The target is thioredoxin, a small redox protein that reduces disulfide bonds using a pair of cysteines. The site considered here is a patch of helix and loop around that active-site motif, and the binder is a nanobody.

Target sequence: MSVIEIKTKSDFDTLIKKTPFVAVQAHATWCGPCKAISPMFNKHAASLAIENTYAFARFDTDEVPDLAQEFGIRSIPAFFLFENGEKTSNLSGANPPALKKAVESLSEKAKAEGGKISTNEEF

Starting nanobody: QLQLVESGGGLVQAGGSMRLSCAASGSSFTIYGGWHRQAPGKQRELVAAILIDFTFYDDSVKGRFTISRDNTKNTVYLQMNSLKVEDTAVYYCARATYENFAYEYWGQGTQVTVSS

Here is the predicted structure of the unmutated complex.
Amino acid sequence: MSVIEIKTKSDFDTLIKKTPFVAVQAHATWCGPCKAISPMFNKHAASLAIENTYAFARFDTDEVPDLAQEFGIRSIPAFFLFENGEKTSNLSGANPPALKKAVESLSEKAKAEGGKISTNEEF
Amino acid sequence: QLQLVESGGGLVQAGGSMRLSCAASGSSFTIYGGWHRQAPGKQRELVAAILIDFTFYDDSVKGRFTISRDNTKNTVYLQMNSLKVEDTAVYYCARATYENFAYEYWGQGTQVTVSS
Repeated sequence: MSVIEIKTKSDFDTLIKKTPFVAVQAHATWCGPCKAISPMFNKHAASLAIENTYAFARFDTDEVPDLAQEFGIRSIPAFFLFENGEKTSNLSGANPPALKKAVESLSEKAKAEGGKISTNEEF
Repeated sequence: QLQLVESGGGLVQAGGSMRLSCAASGSSFTIYGGWHRQAPGKQRELVAAILIDFTFYDDSVKGRFTISRDNTKNTVYLQMNSLKVEDTAVYYCARATYENFAYEYWGQGTQVTVSS
């Protein structure tokens, strides 16, 4: 499955409400380290994404500045992992081993949930 | 801190070749290198980048430019072949260390002039 391009904060909010697990890359077109690590993020999406369960998304901090501010981004690339609508971890910078470990760890949780009817609430 | 020494620029005829070097000195190993260029009256643009084994090239230079690195010299190279007048610009090296990967260090720039 391919990486979802987030064009507005509303698009992002909708995604995390409907998708139990989401990995998000924040980037910009001028960012060299972003361009260098994006192919690896794309490969993870192709191998790990699960329809309706585990989505991979990307947004441009210049195009969606309100989302960048909400995430408190000081530098890019940055990666944010969401579980049931809540941010559970983040990574700063272009660190391939850390990114791999993080998205694979979330994949294990997503596989455990993939055989169930998803719930929209945590209490 | 990281200090960068860019070298290799100058004048070359169209169709020619040139290699830029960006040597980093300091205590920290770098795993990221990028080359940007800025032509007169234009915005600075990313030309090529390397992160470990991953490379990126702008479409305008694919097949002509090659970015590489030599870890023993902590140096990143840009091999530029089949140069065009449109490649004329000041070229800037950007590097990042393993310890502070979110922060980029920049060189002072080297002029590349391609004459017809």

Residues are numbered sequentially along each chain, not by an antibody scheme. Every structure and binding outcome here is computed rather than measured. Each design edits the parent sequence, meaning the best one up to that point.

The first design, F56E, puts glutamate in place of a CDR2 phenylalanine that rests against the target's Lys35. With the parent sequence as the baseline, it lowers predicted affinity. No reliable binding pose emerges. An acid beside a lysine looks attractive, but a ring lying along the lysine's carbon chain is probably worth more.

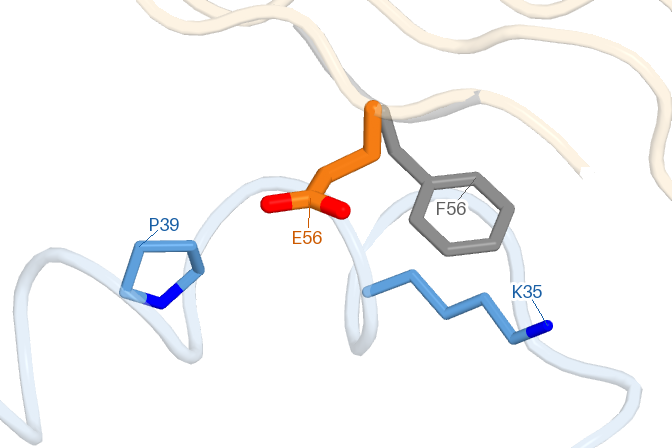
F56E, with the old side chain in gray, the new one in orange, and target Lys35 and Pro39 in blue. Dashes in these pictures mark polar contacts in a single prediction; the description keeps to bonds found in a majority of the models.

Also in CDR2, Phe54 touches the target's Met40. Once F54Y is introduced, the modelled interaction persists essentially unaltered, and the parent sequence stays. Tyrosine meets the same methionine, so its hydroxyl seems to add little.

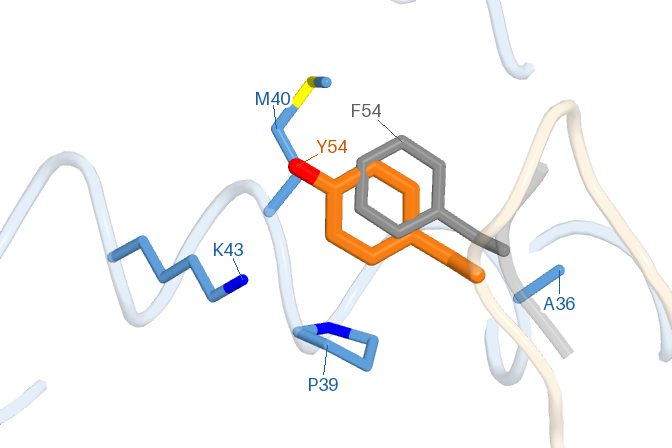
F54Y beside target Ala36, Pro39, Met40 and Lys43.

F56Y adds a hydroxyl to the ring lying against target Lys35. When it is applied, binding is expected to strengthen, and Tyr56 joins the parent sequence. The ring still rests on Lys35. A polar rim may suit that charged neighbor, though the contacts alone don't explain the gain.

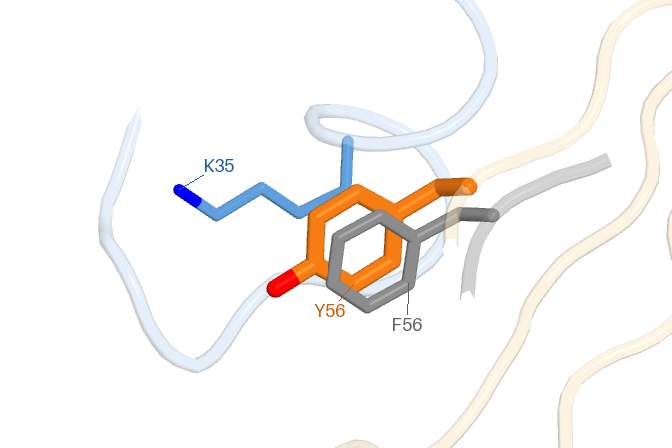
F56Y next to target Lys35.

In CDR1, Tyr32 covers the target's Gly32, Pro33 and Ala36 at the start of the active-site helix. With Y32T introduced, predicted affinity falls sharply. The nanobody has no dependable placement, plausibly because short, branched threonine cannot span the surface the ring covered.

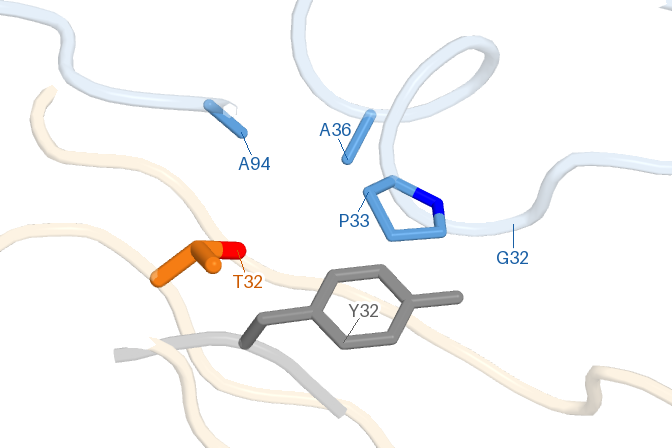
Y32T with target Gly32, Pro33, Ala36 and Ala94.

Y32F keeps the ring over those same target residues and removes only its hydroxyl. Against the parent sequence, it greatly lowers predicted affinity, leaving no convincing complex. An aromatic ring is apparently not enough, although the contacts don't reveal what the hydroxyl contributes.

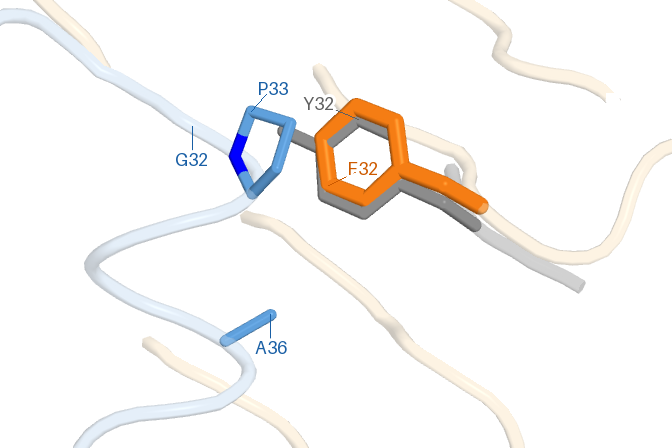
Y32F near target Gly32, Pro33 and Ala36.

In the current parent sequence, the binder's Phe54 lies against target Pro39 as well as Met40. Once F54R is introduced, the modelled interaction weakens severely, and the pose becomes uncertain. A long, positively charged arginine may be a poor match for these nonpolar residues, especially with the target's Lys43 nearby.

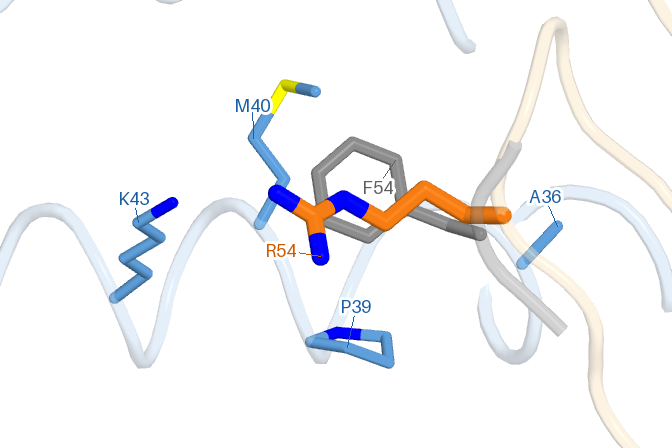
F54R alongside target Ala36, Pro39, Met40 and Lys43.

Leu51 of CDR2 nestles among the target's Ala36, Ile37 and Pro96. When L51M is applied, binding is expected to weaken greatly. No trustworthy pose is found. Methionine is also hydrophobic, but it is longer and unbranched, which suggests that this spot selects for shape.

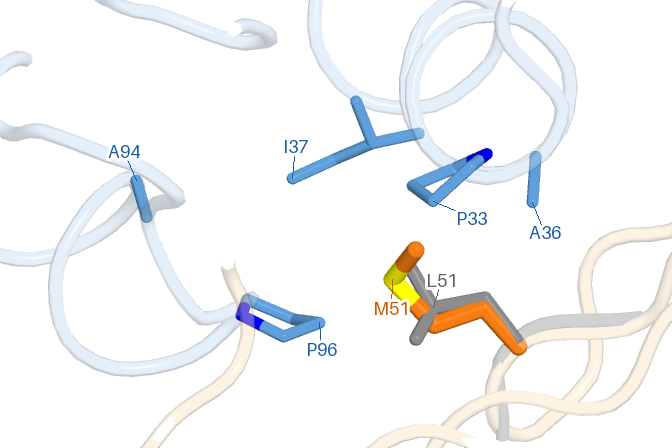
L51M among target Pro33, Ala36, Ile37, Ala94 and Pro96.

L51K swaps the same leucine, between target Ala36, Ile37 and Pro96, for lysine. With it introduced, computed affinity falls steeply and no clear binding mode remains. On top of losing leucine's shape, lysine would probably have to shed water and bury its charge among nonpolar groups.

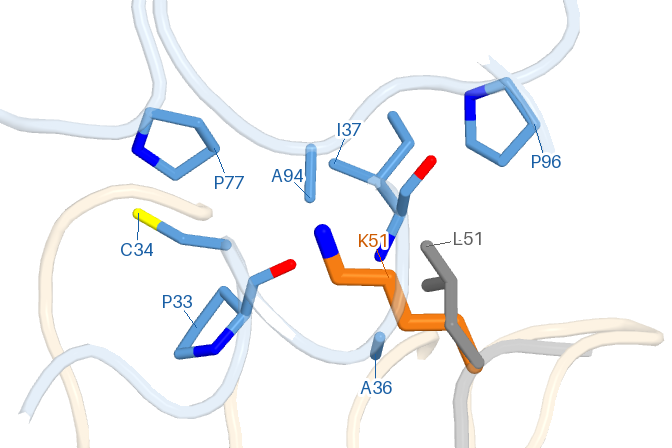
L51K laid onto the parent's pose, near target Ala36, Ile37, Pro77 and Pro96.

Over in CDR3, Tyr98 leans on the target's Pro97, and Y98G removes its side chain altogether. Relative to the parent sequence, this lowers predicted affinity, with no well-defined complex. Lost ring-on-proline packing could be responsible, as could the flexibility that glycine gives a loop.

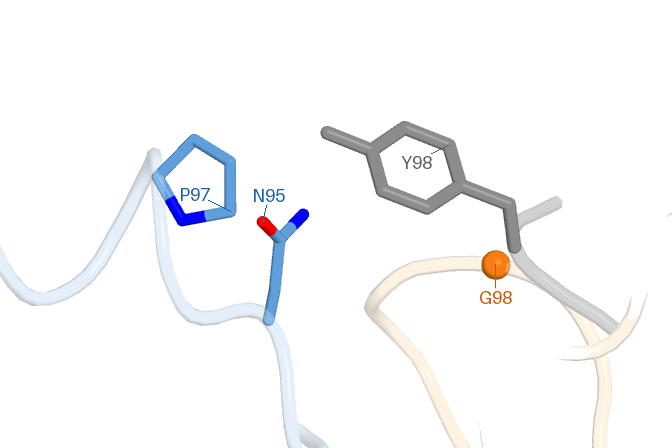
Y98G overlaid on the parent's pose, with target Asn95 and Pro97.

Y56W enlarges the binder's ring against target Lys35. Once it is introduced, the computed interaction weakens and the nanobody cannot be placed reliably. Tryptophan may be too bulky for a position where both single-ring aromatics fit.

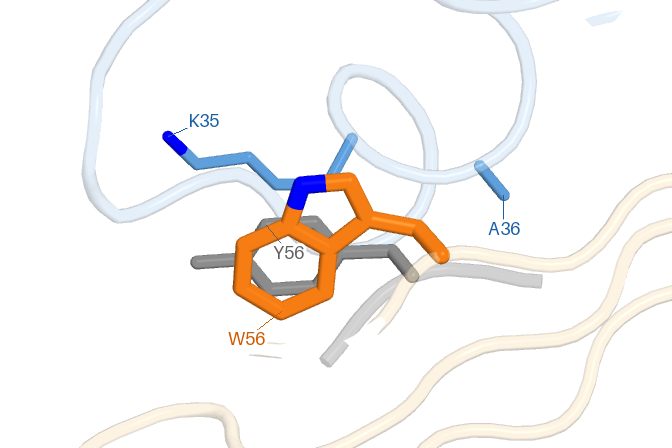
Y56W beside target Lys35 and Ala36.

Phe101 in CDR3 lies along the target's Ser92, Gly93, Ala94 and Asn95. When F101Y is applied, binding is expected to stay about the same, so the edit is not kept. Tyrosine loses Ser92 but touches the rest, and the two rings seem nearly interchangeable here.

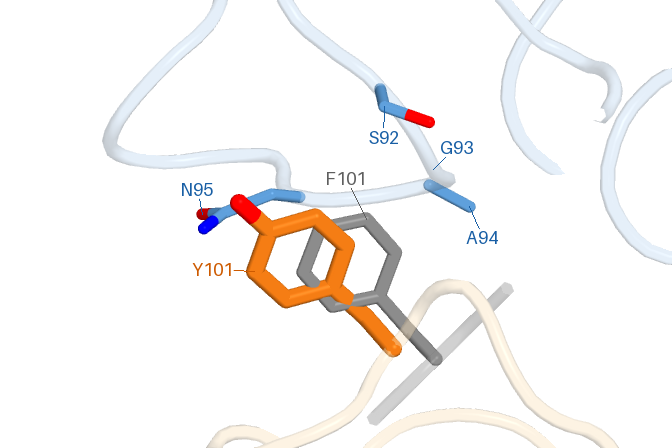
F101Y along target Ser92, Gly93, Ala94 and Asn95.

Y32Q replaces the ring covering target Gly32, Pro33 and Ala36 with a flexible amide. With this edit, predicted affinity drops far below the parent's, and no credible pose appears. Hydrogen-bonding ability without the ring does not seem to suffice either.

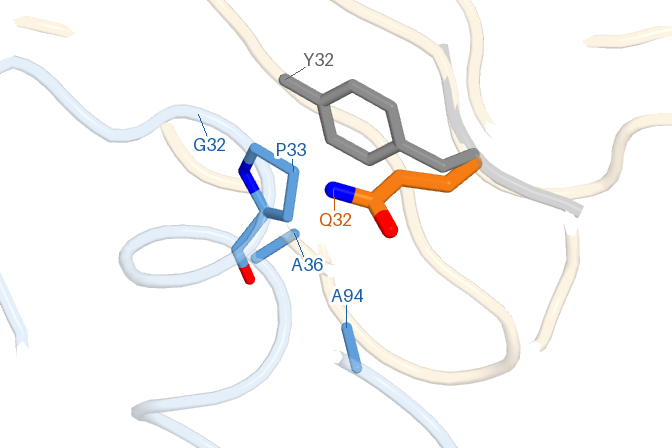
Y32Q laid onto the parent's pose, by target Gly32, Pro33, Ala36 and Ala94.

L51N puts asparagine where leucine meets target Ala36, Ile37 and Pro96. Compared with the parent sequence, it lowers modelled affinity by a wide margin, leaving the complex unresolved. Asparagine branches much as leucine does, so its polarity is the likely problem.

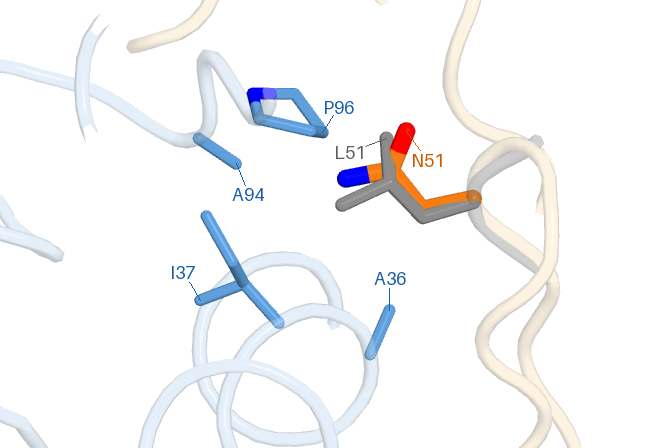
L51N overlaid on the parent's pose, among target Ala36, Ile37, Ala94 and Pro96.

F101A trims the side chain lying along target Ser92 through Asn95 to a methyl group. Once it is introduced, the predicted interaction strengthens greatly, and Ala101 enters the parent sequence. Alanine touches only target Gly93, while the binder's Ala102 now reaches target Ser92. Elsewhere, the binder's Phe54 leaves target Pro39 and its Tyr98 leaves target Pro97. Removing the ring may let CDR3, and the nanobody with it, settle more comfortably. A side chain can touch a lot of surface and still be in the way.

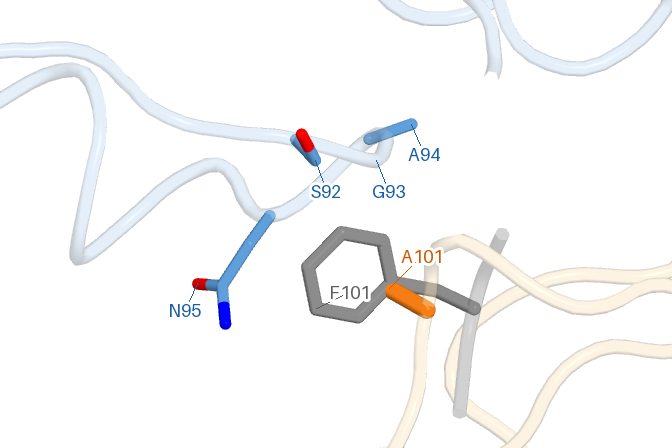
F101A with target Ser92, Gly93, Ala94 and Asn95.

The binder's Tyr32 now sits on target Gly32 and Pro33. When Y32L is applied, binding is expected to weaken drastically. There is no reliable pose, suggesting that hydrophobic bulk cannot stand in for a flat ring with a polar tip.

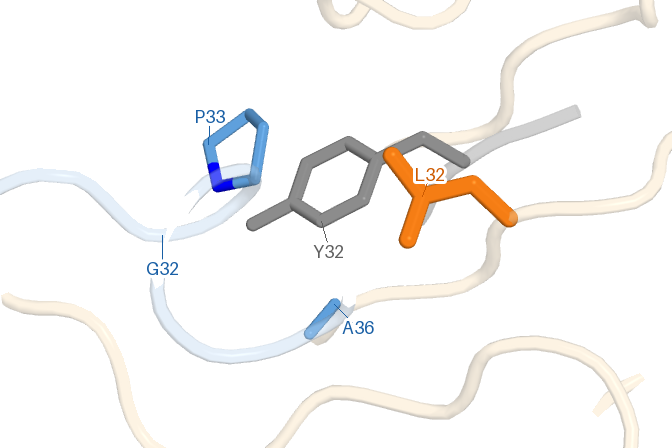
Y32L near target Gly32, Pro33 and Ala36.

Ala49 in CDR2 only grazes the target's Gly32 and Ala36. With A49F introduced, computed affinity falls heavily, and no convincing arrangement is found. The space beside the helix is probably too narrow for a phenyl ring.

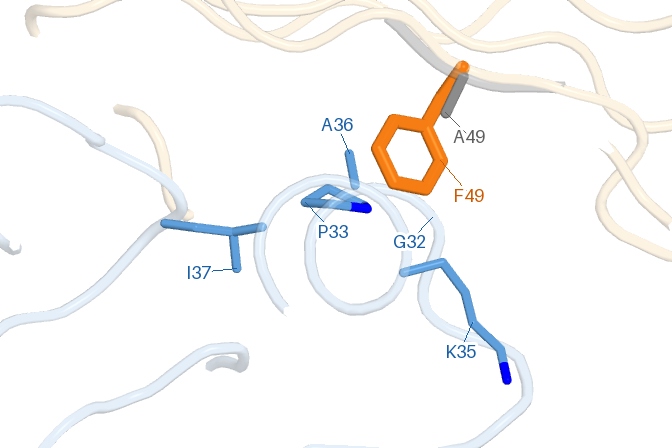
A49F laid onto the parent's pose, beside target Gly32, Pro33, Lys35, Ala36 and Ile37.

F54N trades the ring on target Met40 for a small, neutral amide. With the parent sequence as the baseline, it raises predicted affinity and is carried forward. Asn54 still touches Met40, so the contacts offer no clear explanation. Perhaps this position is partly exposed to water and suits a compact polar group, without arginine's length and charge.

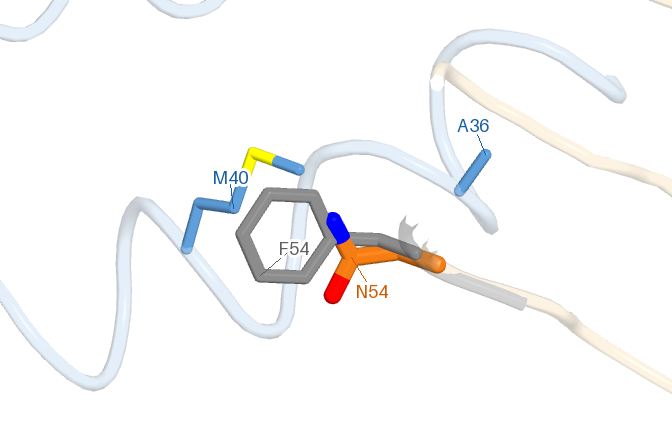
F54N next to target Ala36 and Met40.

A101E places an acid where the binder's alanine touches target Gly93. Once it is introduced, the modelled interaction weakens, so alanine stays. Glutamate reaches target Gly93, Ala94 and Asn95 and forms a hydrogen bond to Asn95. That bond probably fails to repay the cost of restoring bulk and drawing a charge out of water.

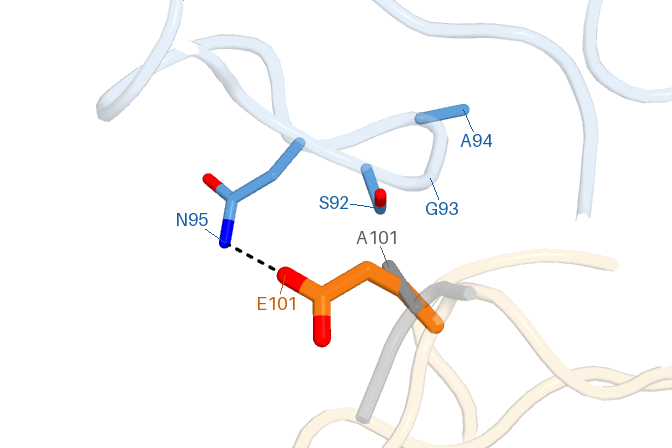
A101E along target Ser92, Gly93, Ala94 and Asn95.

The best design overall carries F56Y, F101A and F54N. It is predicted to bind far better than the starting nanobody, with a confidently modelled interface.

Final sequence: QLQLVESGGGLVQAGGSMRLSCAASGSSFTIYGGWHRQAPGKQRELVAAILIDNTYYDDSVKGRFTISRDNTKNTVYLQMNSLKVEDTAVYYCARATYENAAYEYWGQGTQVTVSS

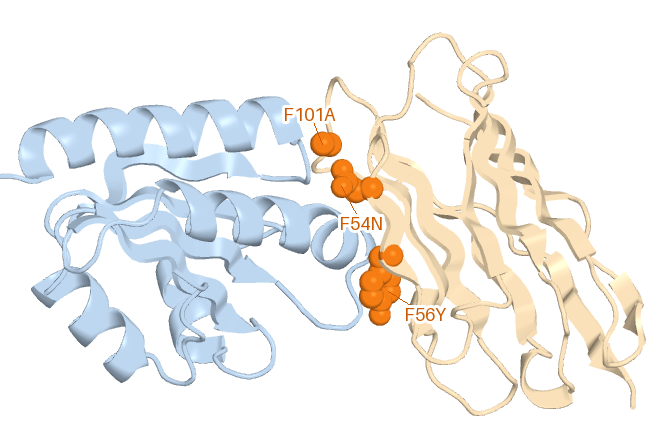
The whole final complex, with thioredoxin in pale blue, the nanobody in pale orange and the side chains that differ from the start as orange spheres.

The predictions favor a binder that holds thioredoxin's active-site helix through Tyr32 and Leu51. Binder position 32 wants tyrosine, with both ring and hydroxyl, over target Gly32 and Pro33. Position 51 wants leucine's branched, nonpolar shape, which in the final complex sits among target Ala36, Ile37, Met40, Ala94 and Pro96. Every replacement tried at either position is predicted to cost a great deal.

Around that core, the predictions favor tyrosine at binder position 56 against target Lys35, compact asparagine at 54 beside target Met40, and small alanines at 49 and 101. They argue against bulk at 49 or 101, tryptophan at 56, positive charge at 51 or 54, and glutamate at 56 or 101, even where a salt bridge or hydrogen bond looks within reach. Glycine at 98 is also disfavored, at least while the binder still carries Phe101.